# Design review: a nanobody against a putative LytTR family DNA-binding protein

The target is a putative LytTR family DNA-binding protein from Flavihumibacter petaseus, and the sequence used may be one domain of it. LytTR domains are best known from bacterial transcription regulators. The binder is a nanobody of 125 residues.

Every structure and every outcome below comes from computation; nobody has measured whether any of these proteins bind.

Target sequence: MENETIMQIDQIWVRKRGSLIPVPVMAIQYISVVNQHCMIHAGEFTLQVRYNLGTLQEWLPNDVFFRVHRKYVVNAKFVTTLRRNSVNIGEMQFPLSRANRRRLFEVLSQNRIGRRRRKASKPGLGA

Starting nanobody: QVQLVESGGGVVQPGRSLRLSCAASGSTSGITDMGWYRQAPGKQRELVASILTRNGNTNYADSVKGRFTISRDNSKNTMYLQMNSLKPEDTAVYYCYAWGSSSGIYSSDSPGFYWGQGTQVTVSS

Numbering runs sequentially along each chain, so the nanobody positions do not follow an antibody numbering scheme.

## How the starting design sits

The modelled nanobody uses all three CDRs and a little framework. In CDR3, Trp99 lies against target Val23, Pro24, Ala27 and Ala42, and its side chain hydrogen-bonds to the backbone of target Pro22. Phe113 covers target Gln11, Pro22 and Pro24, while Pro111 sits against target Ile21 and Phe45.

CDR2 works around target Lys77. The side chains of Asn55 and Asn57 hydrogen-bond to that lysine's backbone, and the backbone of Thr58 bonds to the same residue. Leu52 rests on target Phe78 and Asn59 on target Met26. In CDR1, Thr32 touches target Gly43 and Asp33 touches target Ala27. From the framework, Tyr37 and Leu47 meet target Asp10, with Tyr37 also hydrogen-bonding to Asp10 and Gln11.

## Ser110Gly and Pro111Ala

This mutant trims two neighbouring CDR3 residues, and it ranks far worse, so the parent is unchanged. In the parent, binder Ser110 has only marginal contact with target Lys16, Ile21 and Phe45, whereas Pro111 sits firmly against Ile21 and Phe45. The model no longer places the mutant with confidence. Alanine offers less nonpolar surface than proline, which may matter here, but the paired glycine leaves the cause open.

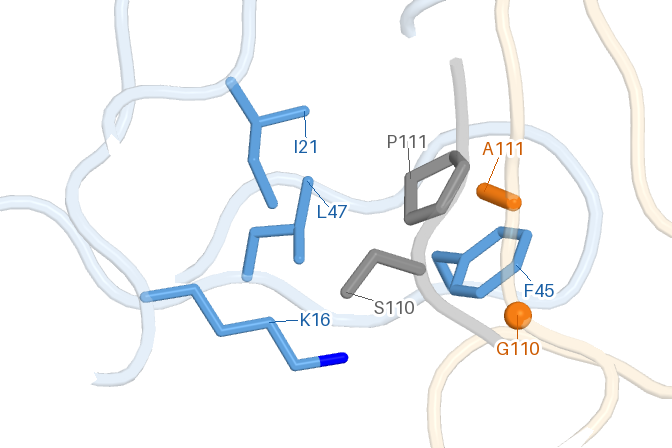
Ser110Gly and Pro111Ala laid onto the parent's pose, old side chains in gray and new ones in orange, with target Lys16, Ile21, Phe45 and Leu47 in blue. Dashes in these pictures mark polar contacts in a single prediction; a bond that most other predictions lack is treated as absent in the text.

## Thr32Phe and Leu52Tyr

Here CDR1 and CDR2 each receive an aromatic residue. The mutant is predicted to bind better and becomes the new parent. Thr32 touches only target Gly43; Phe32 covers Gly43, Glu44 and Phe45. At position 52, leucine's contact with target Phe78 gives way to a tyrosine that meets Ala27 and Phe78 and hydrogen-bonds to Gln29. Trp99 also picks up contact with Phe45. The larger aromatic surfaces probably help, though the two replacements cannot be ranked against each other.

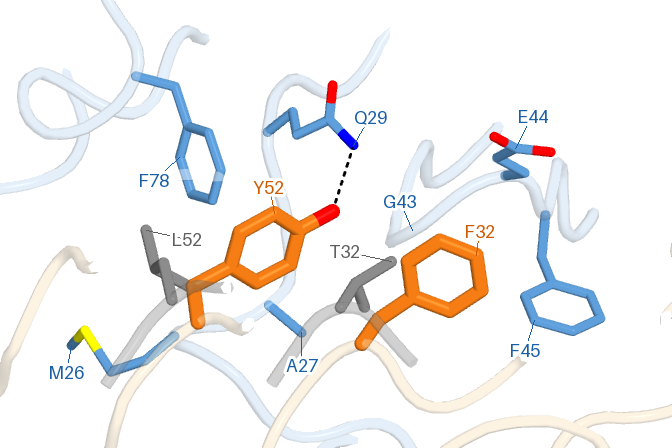
Thr32Phe and Leu52Tyr beside target Met26, Ala27, Gln29, Gly43, Glu44, Phe45 and Phe78.

## Tyr52Phe and Pro111Ala

The first replacement removes a hydroxyl from the new CDR2 tyrosine; the second again shortens the CDR3 proline. Together they rank far worse, and the parent stays. Tyr52 had been against target Ala27 and Phe78 with a hydrogen bond to Gln29, and Pro111 against Ile21 and Phe45. No reliable placement remains from which to read new contacts. Phenylalanine cannot make the tyrosine's side-chain hydrogen bond, but this pair does not show whether that loss matters.

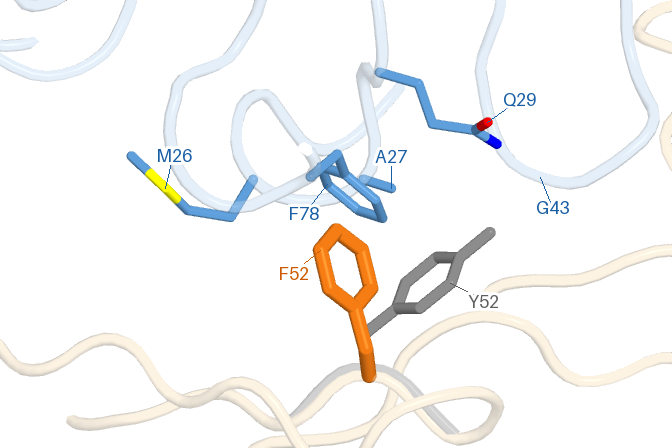
Tyr52Phe laid onto the parent's pose, with target Met26, Ala27, Gln29, Gly43 and Phe78.

## Asp33Glu and Pro111Ala

Position 33, in CDR1, gets a longer acid while Pro111 becomes alanine once more. The mutant is predicted to bind far worse, so it is not carried forward. Asp33 in the parent lies against target Pro24 and Ala27, two nonpolar residues. Glutamate keeps the negative charge and adds length, which perhaps suits that surface no better. The prediction loses its defined interface, and the shared Pro111Ala prevents a verdict on glutamate alone.

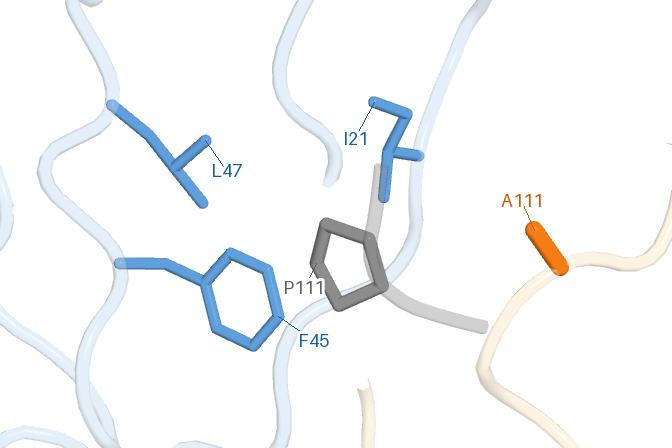
Pro111Ala laid onto the parent's pose, with target Ile21, Phe45 and Leu47.

## Gly100Leu and Phe113Leu

Two CDR3 positions become leucine, one gaining a side chain and the other losing its aromatic ring. This ranks far worse; the parent holds. Gly100 only grazes target Phe45, but Phe113 covers Gln11, Pro22 and Pro24. The mutant has no dependable modelled pose. Losing the flat ring over the prolines is a plausible cause, as is the added bulk at position 100, and the pair does not separate them.

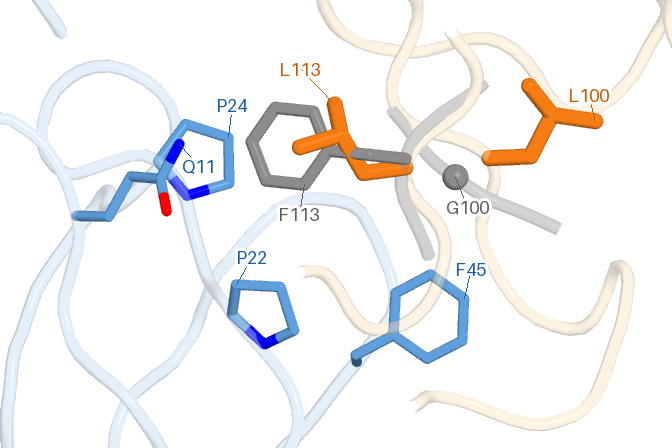
Gly100Leu and Phe113Leu laid onto the parent's pose, with target Gln11, Pro22, Pro24 and Phe45.

## Asp33Asn and Tyr106Pro

Asparagine removes the charge at position 33, and proline replaces a CDR3 tyrosine. The outcome is again far worse, with no change of parent. Asp33 touches target Pro24 and Ala27; Tyr106 touches Glu44 and Phe45. The model cannot settle the mutant on the target. Proline lacks tyrosine's aromatic ring and restricts the backbone, so it may disturb the loop, but asparagine's share is unknown.

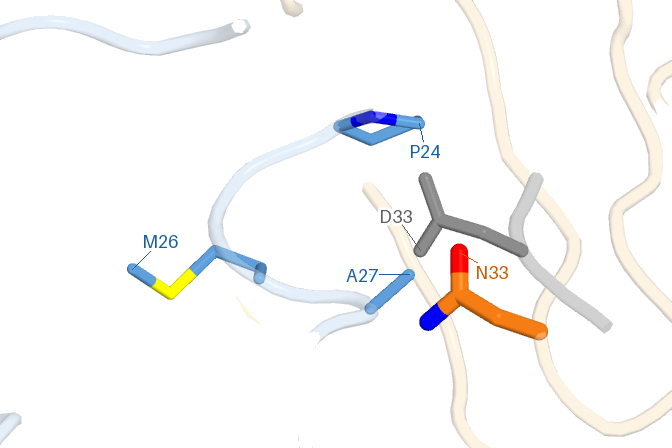
Asp33Asn beside target Pro24, Met26 and Ala27.

## Phe32His and Ser50Glu

Histidine takes the place of the CDR1 phenylalanine, and glutamate that of a small CDR2 serine. The mutant ranks far worse, leaving the parent in place. Phe32 spans target Gly43, Glu44 and Phe45, while Ser50 makes only slight contact with Met26. Neither new side chain can be assigned a trustworthy contact. Histidine is more polar than phenylalanine, and glutamate brings charge close to a nonpolar methionine; either could contribute.

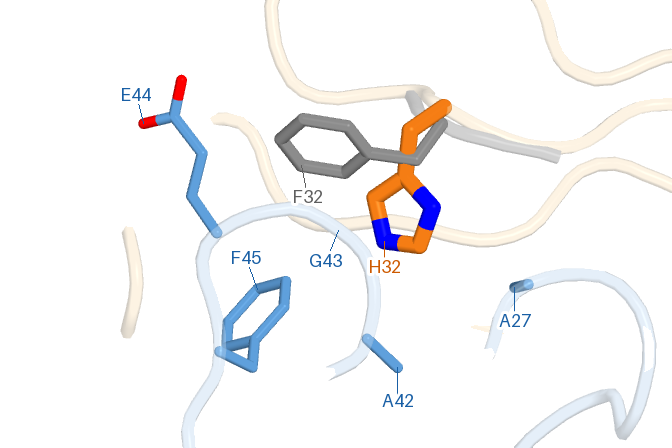
Phe32His laid onto the parent's pose, with target Ala27, Ala42, Gly43, Glu44 and Phe45.

## Asp109Arg and Phe113Val

One CDR3 replacement reverses a charge and the other shrinks an aromatic residue. Prediction puts this mutant far behind the parent, which is retained. Arg109 gains contact with target Glu44 and Phe45, including a salt bridge to Glu44, but the backbone hydrogen bond from position 109 to Lys16 disappears. Val113 keeps only Pro22 of the three residues Phe113 covered. The whole pose shifts, and hydrogen bonds from Tyr37 to Asp10 and from Tyr52 to Gln29 are lost, as is Asp33's contact with Pro24. The new salt bridge apparently does not make up for these losses.

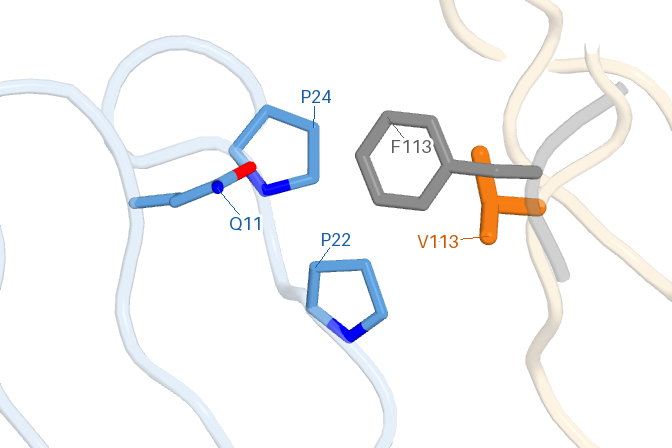
Phe113Val beside target Gln11, Pro22 and Pro24.

## Asn55Asp and Asp109Phe

This mutant adds an acid in CDR2 and replaces one in CDR3 with an aromatic residue. It ranks far worse and is set aside. In this parent, Asn55 has only light contact with target Lys77 and Phe78, while the backbone at position 109 hydrogen-bonds to Lys16. No confident arrangement survives. With so little contact at either side chain beforehand, the interface does not explain the size of the drop.

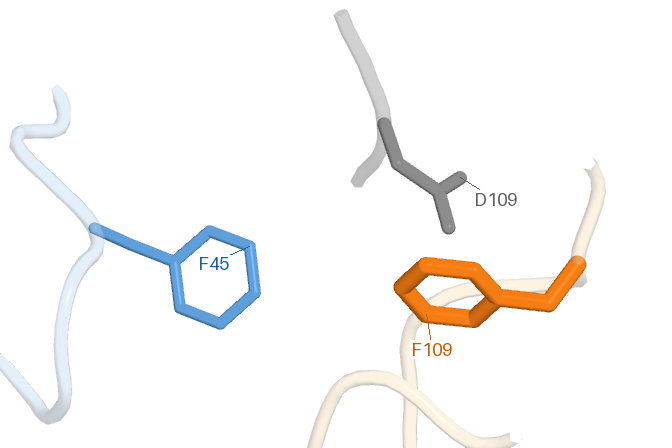
Asp109Phe laid onto the parent's pose, with target Phe45.

## Phe32Arg and Tyr52Phe

Arginine replaces the CDR1 aromatic, and Tyr52 again loses its hydroxyl. The mutant is predicted to bind worse, though not drastically so, and the parent remains. Arg32 keeps target Gly43 and Glu44 and forms a salt bridge with Glu44, as does the binder's own Arg54, but contact with Phe45 goes. Phe52 touches Ala27, Gly43 and Phe78 without the bond to Gln29. The added charge pairing seems not to compensate for the lost aromatic contact and hydrogen bond.

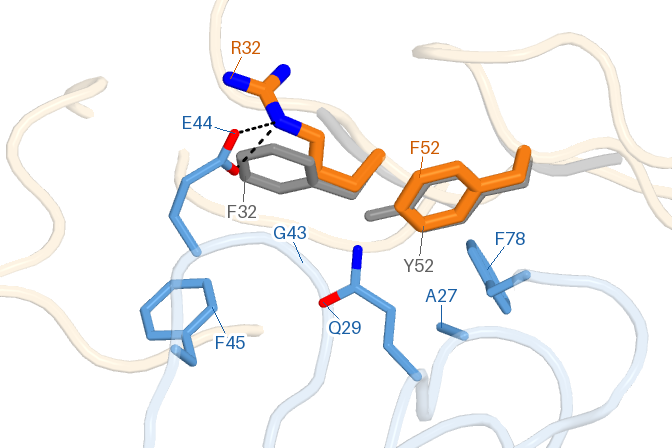
Phe32Arg and Tyr52Phe beside target Ala27, Gln29, Gly43, Glu44, Phe45 and Phe78.

## Tyr52Phe and Asp109Ala

The same CDR2 replacement now comes with alanine at position 109. The mutant ranks about level with the parent, which is kept. Phe52 again trades the Gln29 hydrogen bond for contact with Gly43, still touching Ala27 and Phe78. Ala109 has no lasting contact, so the backbone bond to Lys16 is gone too. Nearby, Ile105 takes over from Tyr106 against Glu44. In this pairing, then, neither hydrogen bond looks indispensable.

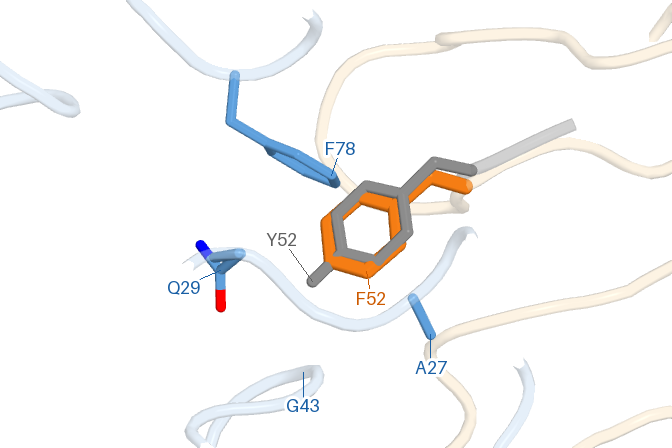
Tyr52Phe beside target Ala27, Gln29, Gly43 and Phe78.

## Asp33Pro and Asn59Asp

Proline enters CDR1 and an acid enters CDR2. The result ranks worse, and the parent carries on. Pro33 touches target Met26 and Ala27 but gives up Pro24, while Asp59 moves from Met26 to Lys77. Arg54 gains a salt bridge with Glu44 and Ser50 a contact with Met26. Against that, Tyr37 loses its bond to Gln11, Tyr52 its contact with Ala27, and Tyr106 its contact with Glu44. The scattered losses fit the lower rank without singling out either replacement.

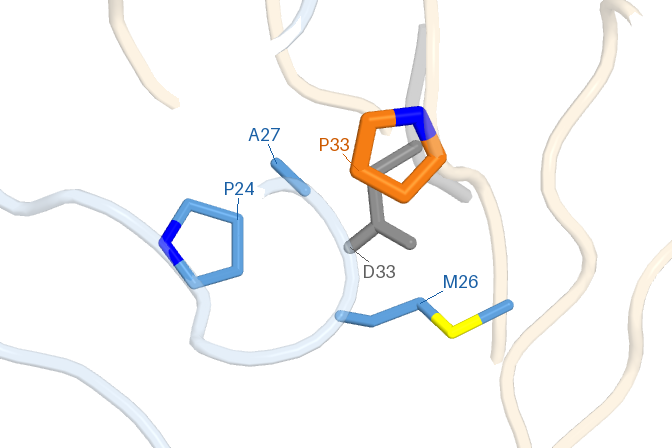
Asp33Pro beside target Pro24, Met26 and Ala27.

## Tyr106Asn and Ser110Val

In CDR3, a tyrosine becomes a smaller polar residue and a serine becomes a nonpolar one. The prediction barely separates this mutant from the parent, so there is no handover. Asn106 drops the tyrosine's contacts with target Glu44 and Phe45. Val110 keeps Ile21 and adds Lys16. The gain at 110 may offset the loss at 106, or both may matter little.

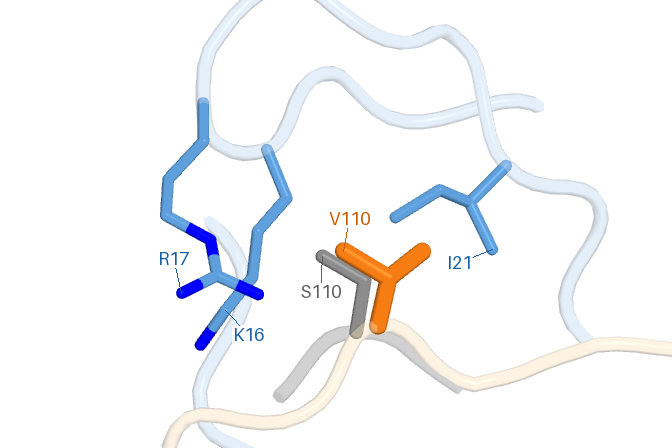
Ser110Val beside target Lys16, Arg17 and Ile21.

## Asp33Leu and Asp109Asn

Both replacements remove a negative charge, one in CDR1 and one in CDR3. The mutant ranks better and takes over as parent. Leu33 keeps target Pro24 and Ala27 and adds Met26, a good match of nonpolar side chains. Asn109 retains the backbone hydrogen bond to Lys16. Phe32 swings from Glu44 and Phe45 to Ala27, Gln29 and Phe78, still touching Gly43, while Tyr37 loses its bond to Gln11. Leucine's fit is a likely contributor, but asparagine's effect is not isolated.

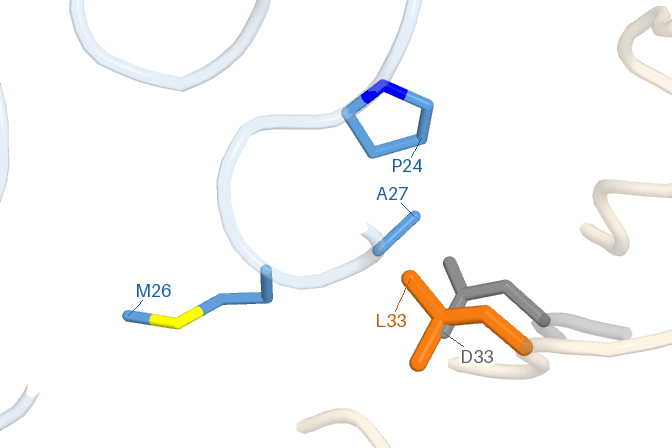
Asp33Leu beside target Pro24, Met26 and Ala27.

## Tyr52Leu and Asn55Asp

Position 52 returns to its original leucine, and Asn55 again becomes aspartate. This ranks far worse, and the parent stands. In the current parent, Tyr52 lies against target Met26, Lys77 and Phe78 and hydrogen-bonds to Asn75 and the backbone of Met26. Leu52 keeps only Phe78. Asp55 loses the side-chain bond to the backbone of Lys77 that Asn55 makes. Leucine cannot supply tyrosine's hydrogen bonds, a probable part of the drop.

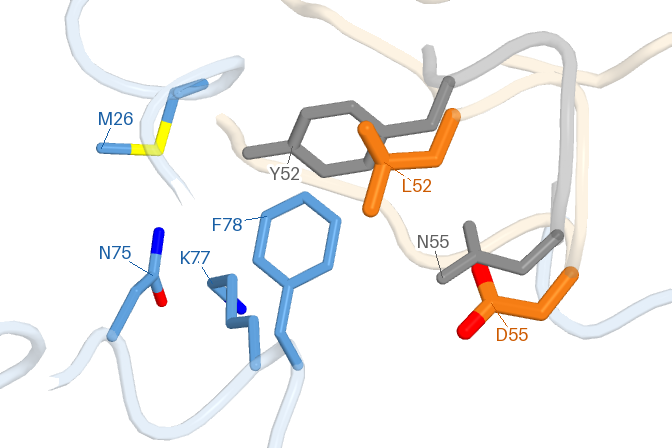
Tyr52Leu and Asn55Asp beside target Met26, Asn75, Lys77 and Phe78.

## Thr58Ala and Asn59Asp

Two adjacent CDR2 residues change, one shortened and one made acidic. The mutant is predicted to bind worse, so the parent is untouched. Ala58 preserves the backbone hydrogen bond to target Lys77. Asp59 stays on Met26, and also reaches Lys77 with a salt bridge. On contacts alone this looks like a gain, so they do not explain the ranking.

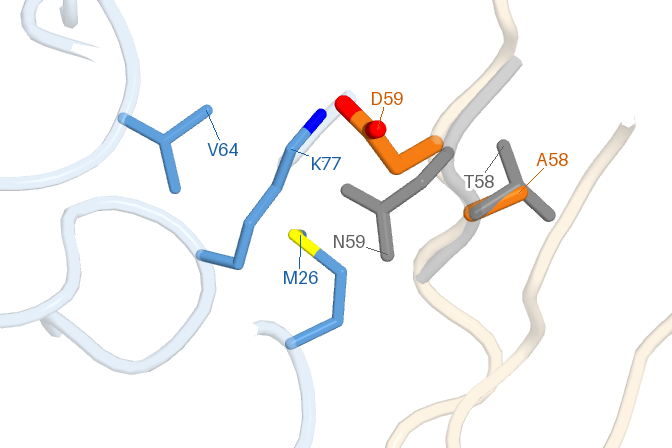
Thr58Ala and Asn59Asp beside target Met26, Val64 and Lys77.

## Leu33Pro and Asn109Pro

Proline goes into both positions altered in the current parent. The mutant ranks far worse and is not adopted. Pro33 holds only target Ala27, losing Pro24 and Met26. Position 109 still makes its backbone bond to Lys16, but Asn55 loses its bond to the backbone of Lys77. The reduced nonpolar contact at 33 probably contributes, with the effect of Pro109 unresolved.

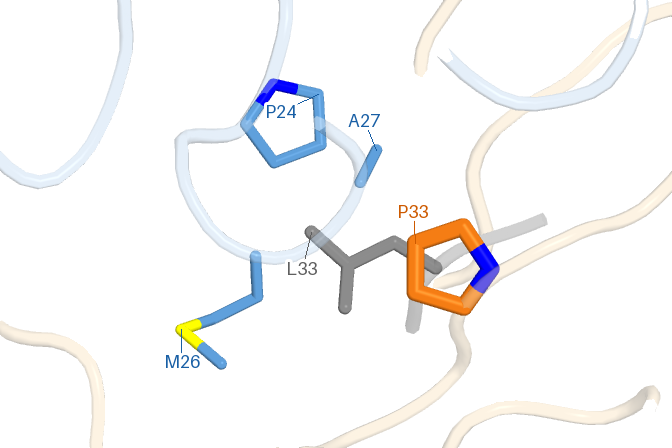
Leu33Pro beside target Pro24, Met26 and Ala27.

## The best design

The best design is therefore the parent that carries Thr32Phe, Asp33Leu, Leu52Tyr and Asp109Asn. It ranks far better than the starting nanobody, and its modelled interface is confident.

Final nanobody: QVQLVESGGGVVQPGRSLRLSCAASGSTSGIFLMGWYRQAPGKQRELVASIYTRNGNTNYADSVKGRFTISRDNSKNTMYLQMNSLKPEDTAVYYCYAWGSSSGIYSSNSPGFYWGQGTQVTVSS

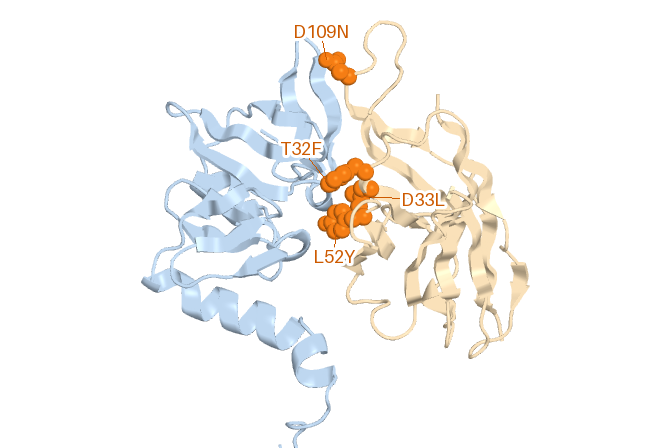
The whole final complex, with the target in pale blue, the nanobody in pale orange and the side chains that differ from the start as orange spheres.

## What this target wants from a binder

The predictions favor a nonpolar, partly aromatic centre framed by hydrogen bonds. At position 33, facing target Pro24, Met26 and Ala27, leucine belongs to the best design, while aspartate, glutamate, asparagine and proline all appear in lower-ranked ones. At 32, phenylalanine is favored over histidine and arginine, even though arginine gains a salt bridge with target Glu44. Each of these comparisons involves a second replacement.

Position 52 suits an aromatic residue against target Phe78. Tyrosine has the best support, phenylalanine is tolerated in one pairing, and leucine fares poorly when combined with Asn55Asp. Asparagine is the safer choice at 55, where it can bond to the backbone of target Lys77, and at 59 beside Met26. Aspartate accompanies a drop every time it is tried at either position.

In CDR3, keep Trp99 over the nonpolar patch, though it was never varied. Phe113 over target Pro22 and Pro24 and Pro111 against Ile21 and Phe45 also look worth keeping: leucine or valine at 113, and alanine at 111, appear only in mutants that rank far worse, always with a partner change. Position 109 accepts asparagine and perhaps alanine, while arginine, phenylalanine and proline occur only in poor combinations. Positions 106 and 110 show some freedom, since Tyr106Asn with Ser110Val costs almost nothing.

Above all, the predictions advise against trading nonpolar contact for charge. New salt bridges to target Glu44 or Lys77 appear in several mutants, and none of those outranks its parent.